# Side-chain swaps in a minibinder against a DUF2147 protein

The target is a bacterial DUF2147 domain-containing protein, and the sequence used here may be a single domain of it.

Target sequence: MIKSALTLSLGLLSLAAHAQMSPVGLWRSIDDESKQPKAEIRISQNAAGGLSGVVERSLQNNPNTEPNCNLCTDDRKDKPKIGMEIIRGGQQSDGKAVWEGGKILDPENGKNYSLRLTPIDGGKKLEVRGFIGAPILGRTQTWIRVQ

The binder is a helical minibinder of 94 residues.

Starting sequence: SAEELVREVARAVDRLAEVVLRAESMEEVVRYLEDFVREVRRIFRRHGAQGLGGALFDFVTAVYDHAAEPEGLTEEQFERAAREFLERLARKLQ

In silico complex, binder last:
């Protein structure tokens, strides 16, 4: 009756929360300083488990923004920032909800950083840590799940 | 105060310059940058300025990237990066 329905509902909610403890999905990035949304990034996973993150759209409304990654130094040089793959690689750490070993590109400066991704808040948020050398030499942004 | 925060960070930058320009390996560069980040984060916390972490990260990244180049980090490169960092801090505190 009521007890049985509540138990089943709680069980289903728990399973849904675990299914979303993944970096895969559509995410809204937030600027650390202005606290305004910047972009929507879609993260997908290939058969080998590696990640790919693509900028699907900009949420900034600045007409003077350079549309191309002119400071990139690889295959992305001079390509449009919208549609660009900015996250490449990464694998889930053994038995943990943490993805490491990938790279994230900052299209504004053309630099690639080592990347650690950690789903938090039941998968509603994503900690996105970019760093150089050692993990302390980095910063973390929190992205908000859209899908 | 904003002026005191910038002065404290400038002193930390000067201490970093004394060691990082003479570093003999990227391992040493990383160690000096780690110490610098810890020091500046303490300064930011004392002044309630934890929101300036992006400026700190950009400065540290610039120093690291120059040090990793085959030619190594020059005093001119360091001074330019440091000036940009301190000016950005001063602007954000106005």
């Amino acid at each position: 009756m009521i007890k049985s329905a509540l138990t089943l509902s709680l069980g289903l909610l728990s399973l849904a929360a675990h299914a979303q403890m993944s970096p895969v999905g559509l995410w809204r990035s937030i600027d650390d300083e202005s606290k305004q949304p910047k972009a929507e990034i879609r993260i997908s996973q290939n058969a080998a488990g590696g990640l790919s993150g693509v900028v699907e759209r900009s949420l900034q409304n600045n007409p003077n923004t350079e549309p191309n990654c002119n400071l990139c130094t690889d295959d992305r040089k001079d390509k449009p920032k919208i549609g660009m793959e900015i996250i490449r690689g990464g694998q889930q750490s053994d038995g943990k909800a943490v993805w490491e070993g990938g790279k994230i590109l900052d299209p504004e400066n053309g630099k690639n950083y080592s990347l650690r991704l950690t789903p938090i808040d039941g998968g509603k948020k994503l900690e996105v840590r970019g760093f150089i050398g050692a993990p302390i030499l980095g910063r973390t942004q929190t992205w908000i799940r859209v899908q | 105060s904003a002026e005191e925060l910038v002065r404290e960070v400038a002193r930390a930058v000067d201490r970093l310059a004394e060691v990082v320009l003479r570093a003999e390996s990227m391992e040493e560069v990383v160690r000096y940058l780690e110490d610098f980040v810890r020091e500046v984060r303490r300064i930011f916390r004392r002044h309630g300025a934890q929101g300036l972490g992006g400026a700190l990260f950009d400065f540290v990244t610039a120093v690291y990237d120059h040090a990793a180049e085959p030619e190594g980090l020059t005093e001119e490169q360091f001074e330019r990066a440091a000036r940009e960092f301190l000016e950005r801090l001063a602007r954000k505190l106005q």

The site on the target includes the strand residues Lys111, Tyr113, Arg129, Gly138 and Arg139. Loops contribute Glu33 and a nonpolar stretch containing Ile132, Gly133, Ala134, Ile136 and Leu137. The binder faces this surface mainly with helices 2 and 3.

All structures and binding effects described here are computed, not measured. Each step makes one or more swaps in the running best and is compared with it.

## The nonpolar patch around target Leu137

Step 1 is F57N. In the starting design, Phe57 on binder helix 3 rests against target Tyr113, Leu137, Gly138 and Arg139. The variant is predicted to bind worse, so Phe57 stays. No reliable bound arrangement emerges, but a small polar amide is probably a poor substitute for a ring that covers so much surface.

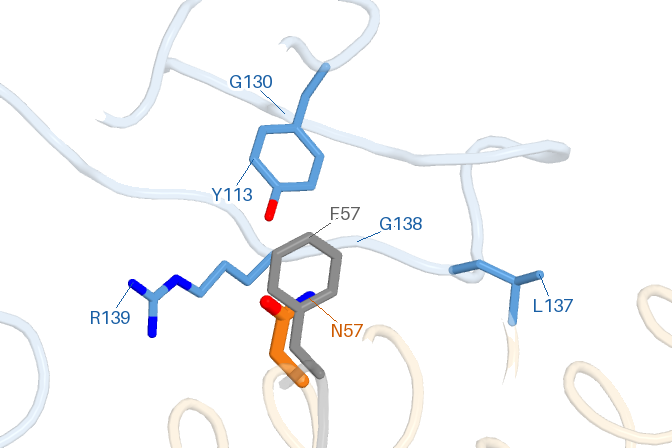
F57N is shown with the old side chain in gray, the new one in orange, and target Tyr113, Leu137, Gly138 and Arg139 in blue. These views use one predicted model apiece and draw its polar contacts as dashes; the text goes by what most predictions agree on, which may be fewer bonds.

Step 2 makes L33R on helix 2, where binder Leu33 touches target Leu137. The modelled interaction gets weaker, and the starting design remains the running best. Again the binder cannot be placed with confidence. A likely cause is the cost of putting a charged group into a hydrocarbon contact.

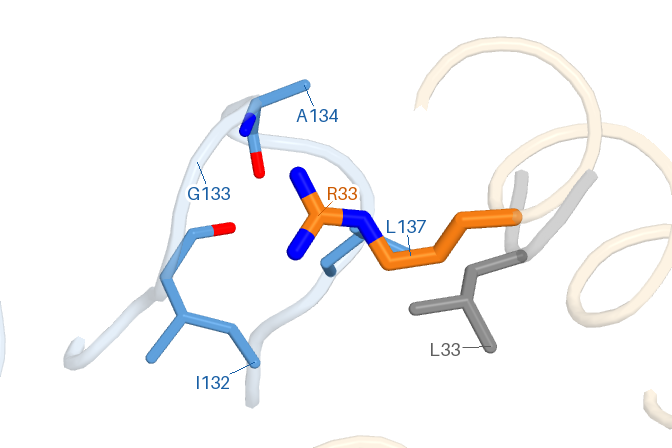
L33R is laid onto the earlier design's pose, near target Ile132, Gly133, Ala134 and Leu137.

## Helix 3, its polar partners and nearby positions

Step 3 is T61E, at a helix 3 threonine that lies against target Lys111. This design is predicted to bind far better and becomes the running best. Binder Glu61 forms a salt bridge with target Lys111, hydrogen-bonds to Tyr113, and packs against Tyr113 and Ile132. Binder Val37 also gains contact with target Ile136, and binder Phe57 with target Ile132. Glutamate seems to fit because its carboxylate complements the lysine and the tyrosine hydroxyl, while its methylene groups cover nonpolar surface.

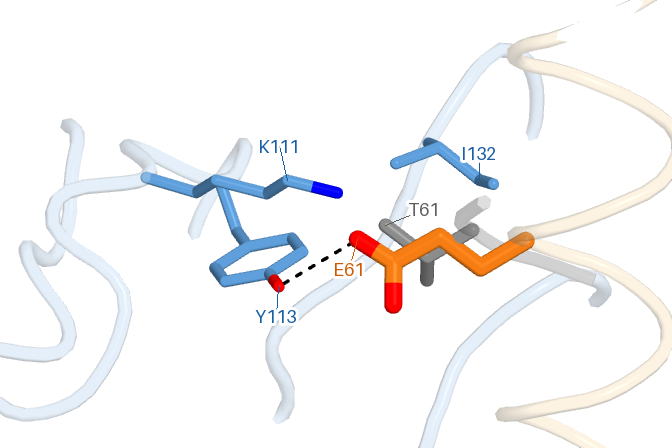
T61E is shown with target Lys111, Tyr113 and Ile132.

Step 4, E61D/R88F, shortens that glutamate and replaces Arg88 on binder helix 4, which pairs with target Glu33. The combination underperforms in silico and is dropped. Binder Asp61 keeps the salt bridge and hydrogen bond, but neither it nor Phe57 reaches target Ile132. Binder Phe88 makes no lasting contact. The lost packing, the lost ion pair at position 88, or both could be responsible.

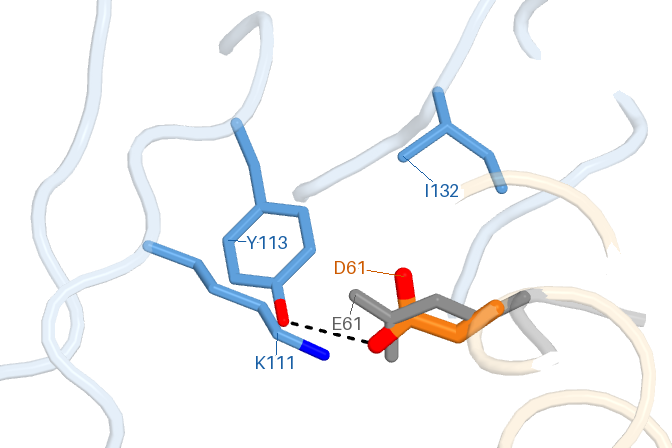
E61D appears beside target Lys111, Tyr113 and Ile132.

Step 5 makes G54N on helix 3, where the glycine only grazes target Arg139. The swap is predicted to stabilize the complex and is carried forward. Binder Asn54 hydrogen-bonds to target Asp32, Glu33 and Arg139. An amide can both donate and accept hydrogen bonds, which plausibly suits a corner where acidic and basic groups meet.

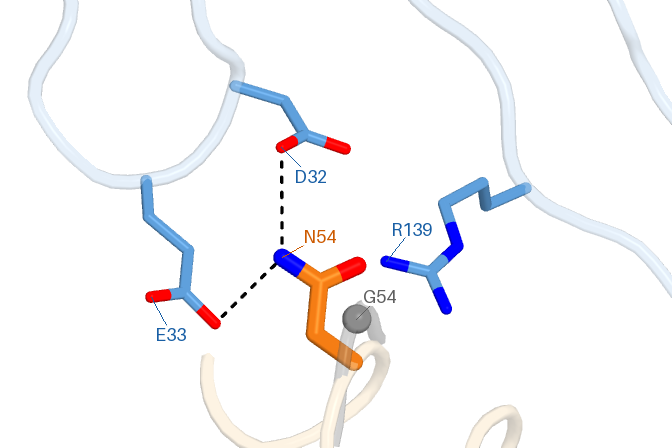
G54N is shown with target Asp32, Glu33 and Arg139.

Step 6 is A67S/E75R. Neither binder Ala67 on helix 3 nor Glu75 on helix 4 has a consistent contact with the target. The pair scores above the running best in silico, and both swaps are kept. The new side chains do not engage the target either, and salt bridges disappear between binder Asp58 and target Arg139 and between binder Arg88 and target Glu33. The contacts do not explain the gain, and neither swap can be credited alone.

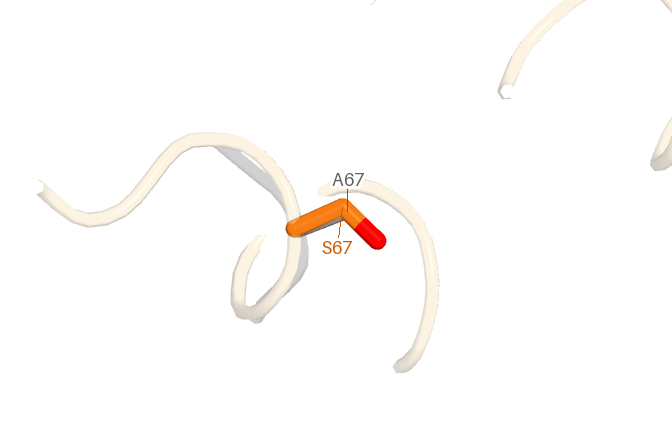
A67S is shown with no target residue near enough to draw.

Step 7, E61Q, neutralizes the binder glutamate that pairs with target Lys111 and touches Tyr113 and Ile132. The modelled interaction gets weaker, so Glu61 stays. Binder Gln61 still lies against the same residues and hydrogen-bonds to the tyrosine, but the salt bridge is gone. Since the two side chains are nearly the same shape, the negative charge itself appears to matter.

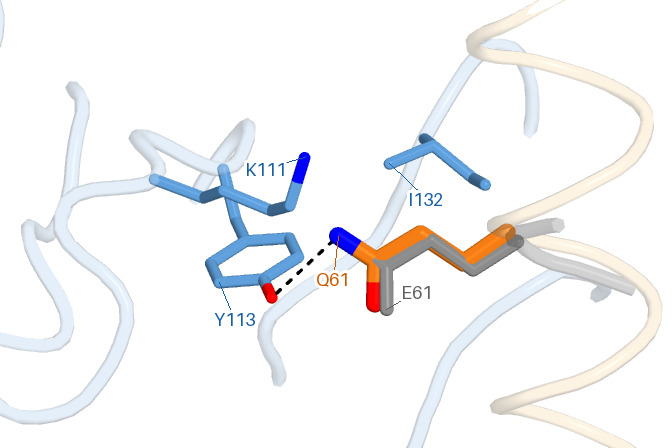
E61Q is drawn with target Lys111, Tyr113 and Ile132.

Step 8 is N54R/D65F, both on helix 3. In the running best, binder Asn54 hydrogen-bonds to target Glu33 and Arg139, and binder Asp65 pairs with target Lys111. Together the swaps are predicted to destabilize the complex, and neither is kept. Binder Arg54 brings a positive charge up against target Arg139. Binder Phe65 covers target Lys111, Tyr113 and Ile132, while binder Glu61 loses its salt bridge and its contact with target Ile132, and binder Phe57 leaves target Tyr113. Charge repulsion and lost pairing with the lysine are both plausible costs, which this step cannot separate.

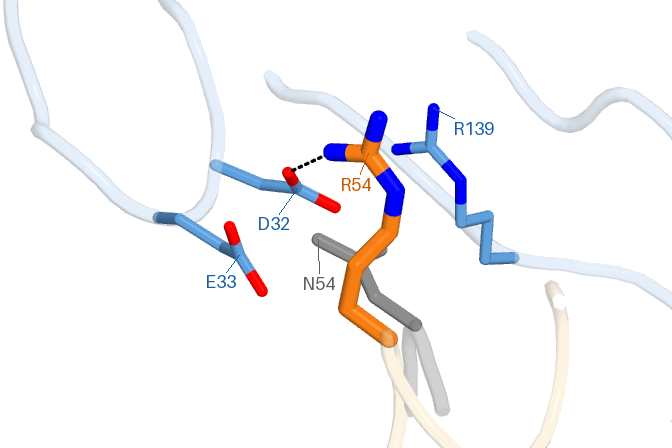
N54R is shown near target Asp32, Glu33 and Arg139.

Step 9, N54G/E69G, removes the amide that bonds to target Glu33 and Arg139, along with a binder loop glutamate that has no regular partner on the target. The variant is predicted to bind worse and is set aside. Binder Gly54 hardly reaches the target, although the salt bridges of binder Asp58 and Arg88 return. A cost from losing the amide would agree with step 5, but added loop flexibility may also contribute.

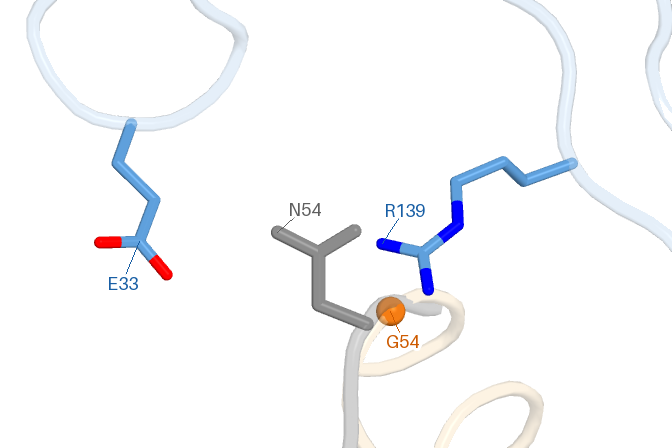
N54G appears with target Glu33 and Arg139.

## Helices 2 and 3 along the target's nonpolar loop

Step 10 is E34Y/V60Y. Binder Glu34 on helix 2 lies along target Ala134, Ile136 and Leu137, and binder Val60 on helix 3 touches that same leucine. The modelled interaction gets much weaker, and the running best is unchanged. Binder Tyr34 meets target Ile136 and Leu137 but not Ala134. Binder Tyr60 touches target Leu137 and hydrogen-bonds to the backbone there and at Gly138.

Elsewhere, binder Asn54 gains contacts, but binder Val30, Leu33 and Arg38 come away from target Gly133, Leu137 and Ile136, respectively. One or both rings may be pushing helix 2 off the loop, at a cost the new hydrogen bonds do not repay.

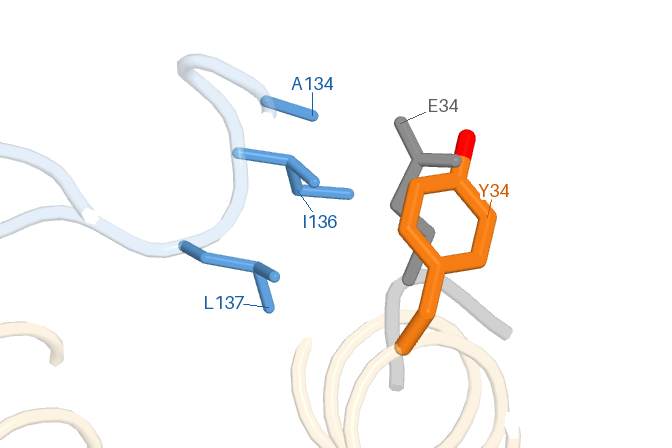
E34Y is shown with target Ala134, Ile136 and Leu137.

Step 11, F57W, enlarges the binder ring that now spans target Tyr113, Ile132, Leu137, Gly138 and Arg139. It scores below the running best in silico, so Phe57 is retained. Tryptophan keeps all these partners and adds target Phe131, so the contacts alone do not account for the result. The larger ring may simply fit the space less comfortably.

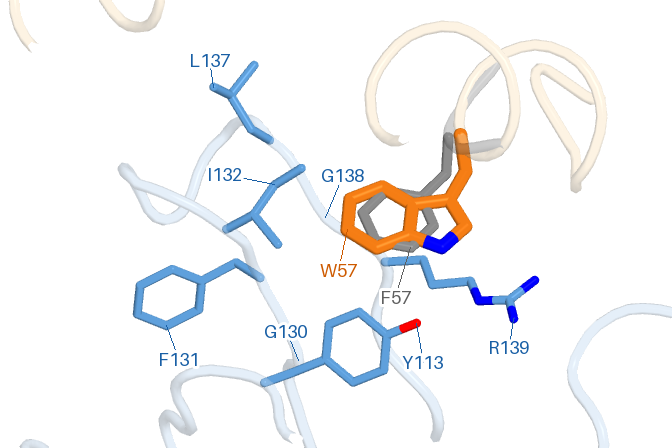
F57W is drawn among target Tyr113, Phe131, Ile132, Leu137, Gly138 and Arg139.

Step 12 makes L33N, at the binder leucine that touches target Leu137. The design is predicted to bind worse and is discarded. Binder Asn33 still reaches target Leu137, but binder Val60 no longer does. As with arginine, a polar group is probably ill suited to this nonpolar spot.

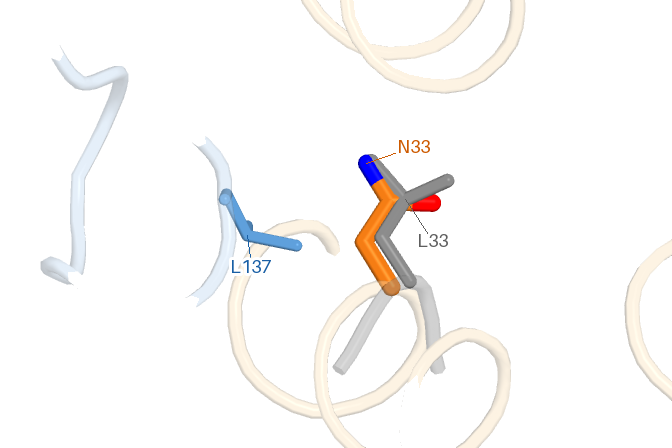
L33N is shown beside target Leu137.

Step 13, V37I, adds one carbon to a helix 2 valine that sits against target Ile136 and Leu137. The swap is predicted to destabilize the complex severely, and Val37 stays. Isoleucine keeps the same partners, but binder Val30 shifts from target Gly133 to Leu137, binder Glu34 leaves target Ala134, and binder Asn54 loses its bond to target Arg139. The salt bridges of binder Asp58 and Arg88 reappear. Such scattered changes suggest a tight fit, where extra bulk displaces the binder as a whole.

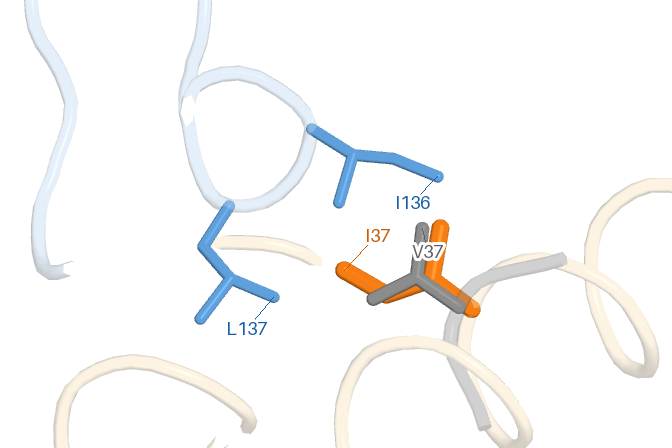
V37I appears with target Ile136 and Leu137.

Step 14 is R41A. Binder Arg41 on helix 2 touches target Ile136 and lies close to the like charge of target Arg129. Predicted binding is essentially unchanged, and the running best keeps Arg41. The alanine has no persistent contact with the target, so relief from repulsion may offset the lost packing, or neither may matter much.

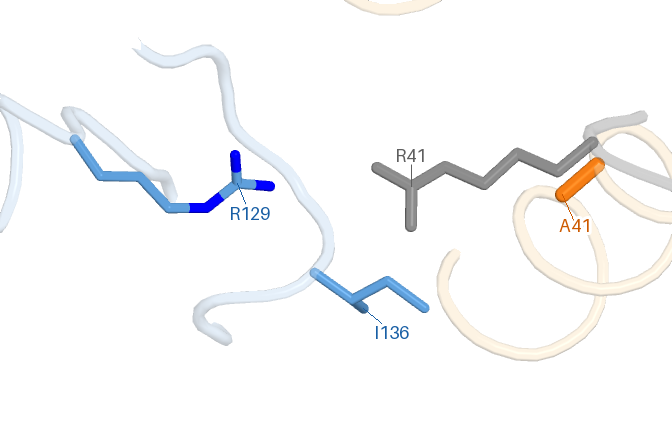
R41A is shown with target Arg129 and Ile136.

Step 15, L33I, exchanges the binder leucine facing target Leu137 for its isomer. The variant underperforms in silico by a wide margin and is not kept. Binder Ile33 still touches target Leu137, but binder Val60 does not. Binder Val30 also loses target Gly133, and binder Asn54 its bond to target Arg139. Isoleucine branches closer to the backbone, which may upset neighboring packing. Taken with steps 2 and 12, this suggests the position needs leucine's shape as well as its nonpolar character.

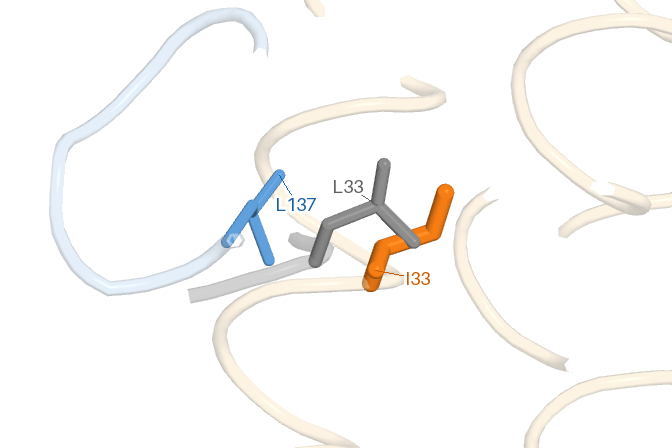
L33I is drawn next to target Leu137.

## The whole interface

The overall best is the design from step 6, carrying G54N/T61E/A67S/E75R. It is predicted to bind far better than the start, and its interface is modelled with confidence.

Final sequence: SAEELVREVARAVDRLAEVVLRAESMEEVVRYLEDFVREVRRIFRRHGAQGLGNALFDFVEAVYDHSAEPEGLTREQFERAAREFLERLARKLQ

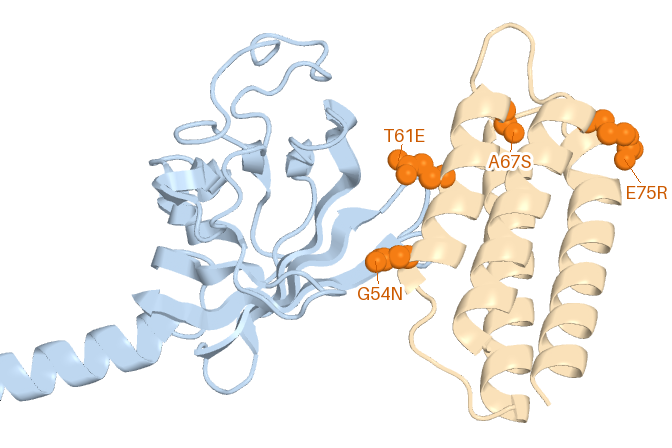
The final complex shows the target in pale blue and the binder in pale orange, with the side chains of G54N/T61E/A67S/E75R as orange spheres.

The predictions favor a closely fitted nonpolar surface around target Ile136 and Leu137, built from binder Leu33, Val37, Phe57 and Val60. Among the residues tried, they prefer leucine at 33, the compact valine at 37 and phenylalanine at 57.

Beside that surface, they favor matched polar groups. Binder position 61 does best with glutamate, which has both the charge for target Lys111 and the length to touch Tyr113 and Ile132, and binder Asp65 pairs with the same lysine. Binder position 54 does best with a neutral amide between target Glu33 and Arg139. Position 41 tolerates alanine, while the joint benefit of Ser67 and Arg75 remains unexplained.

The predictions argue against polar side chains at binder positions 33 and 57, and against extra bulk or altered branching near the target's nonpolar loop, even when a swap looks conservative or adds contacts. Tyrosines at 34 and 60 are also disfavored, as is arginine at 54 with phenylalanine at 65, though these are tested only as pairs.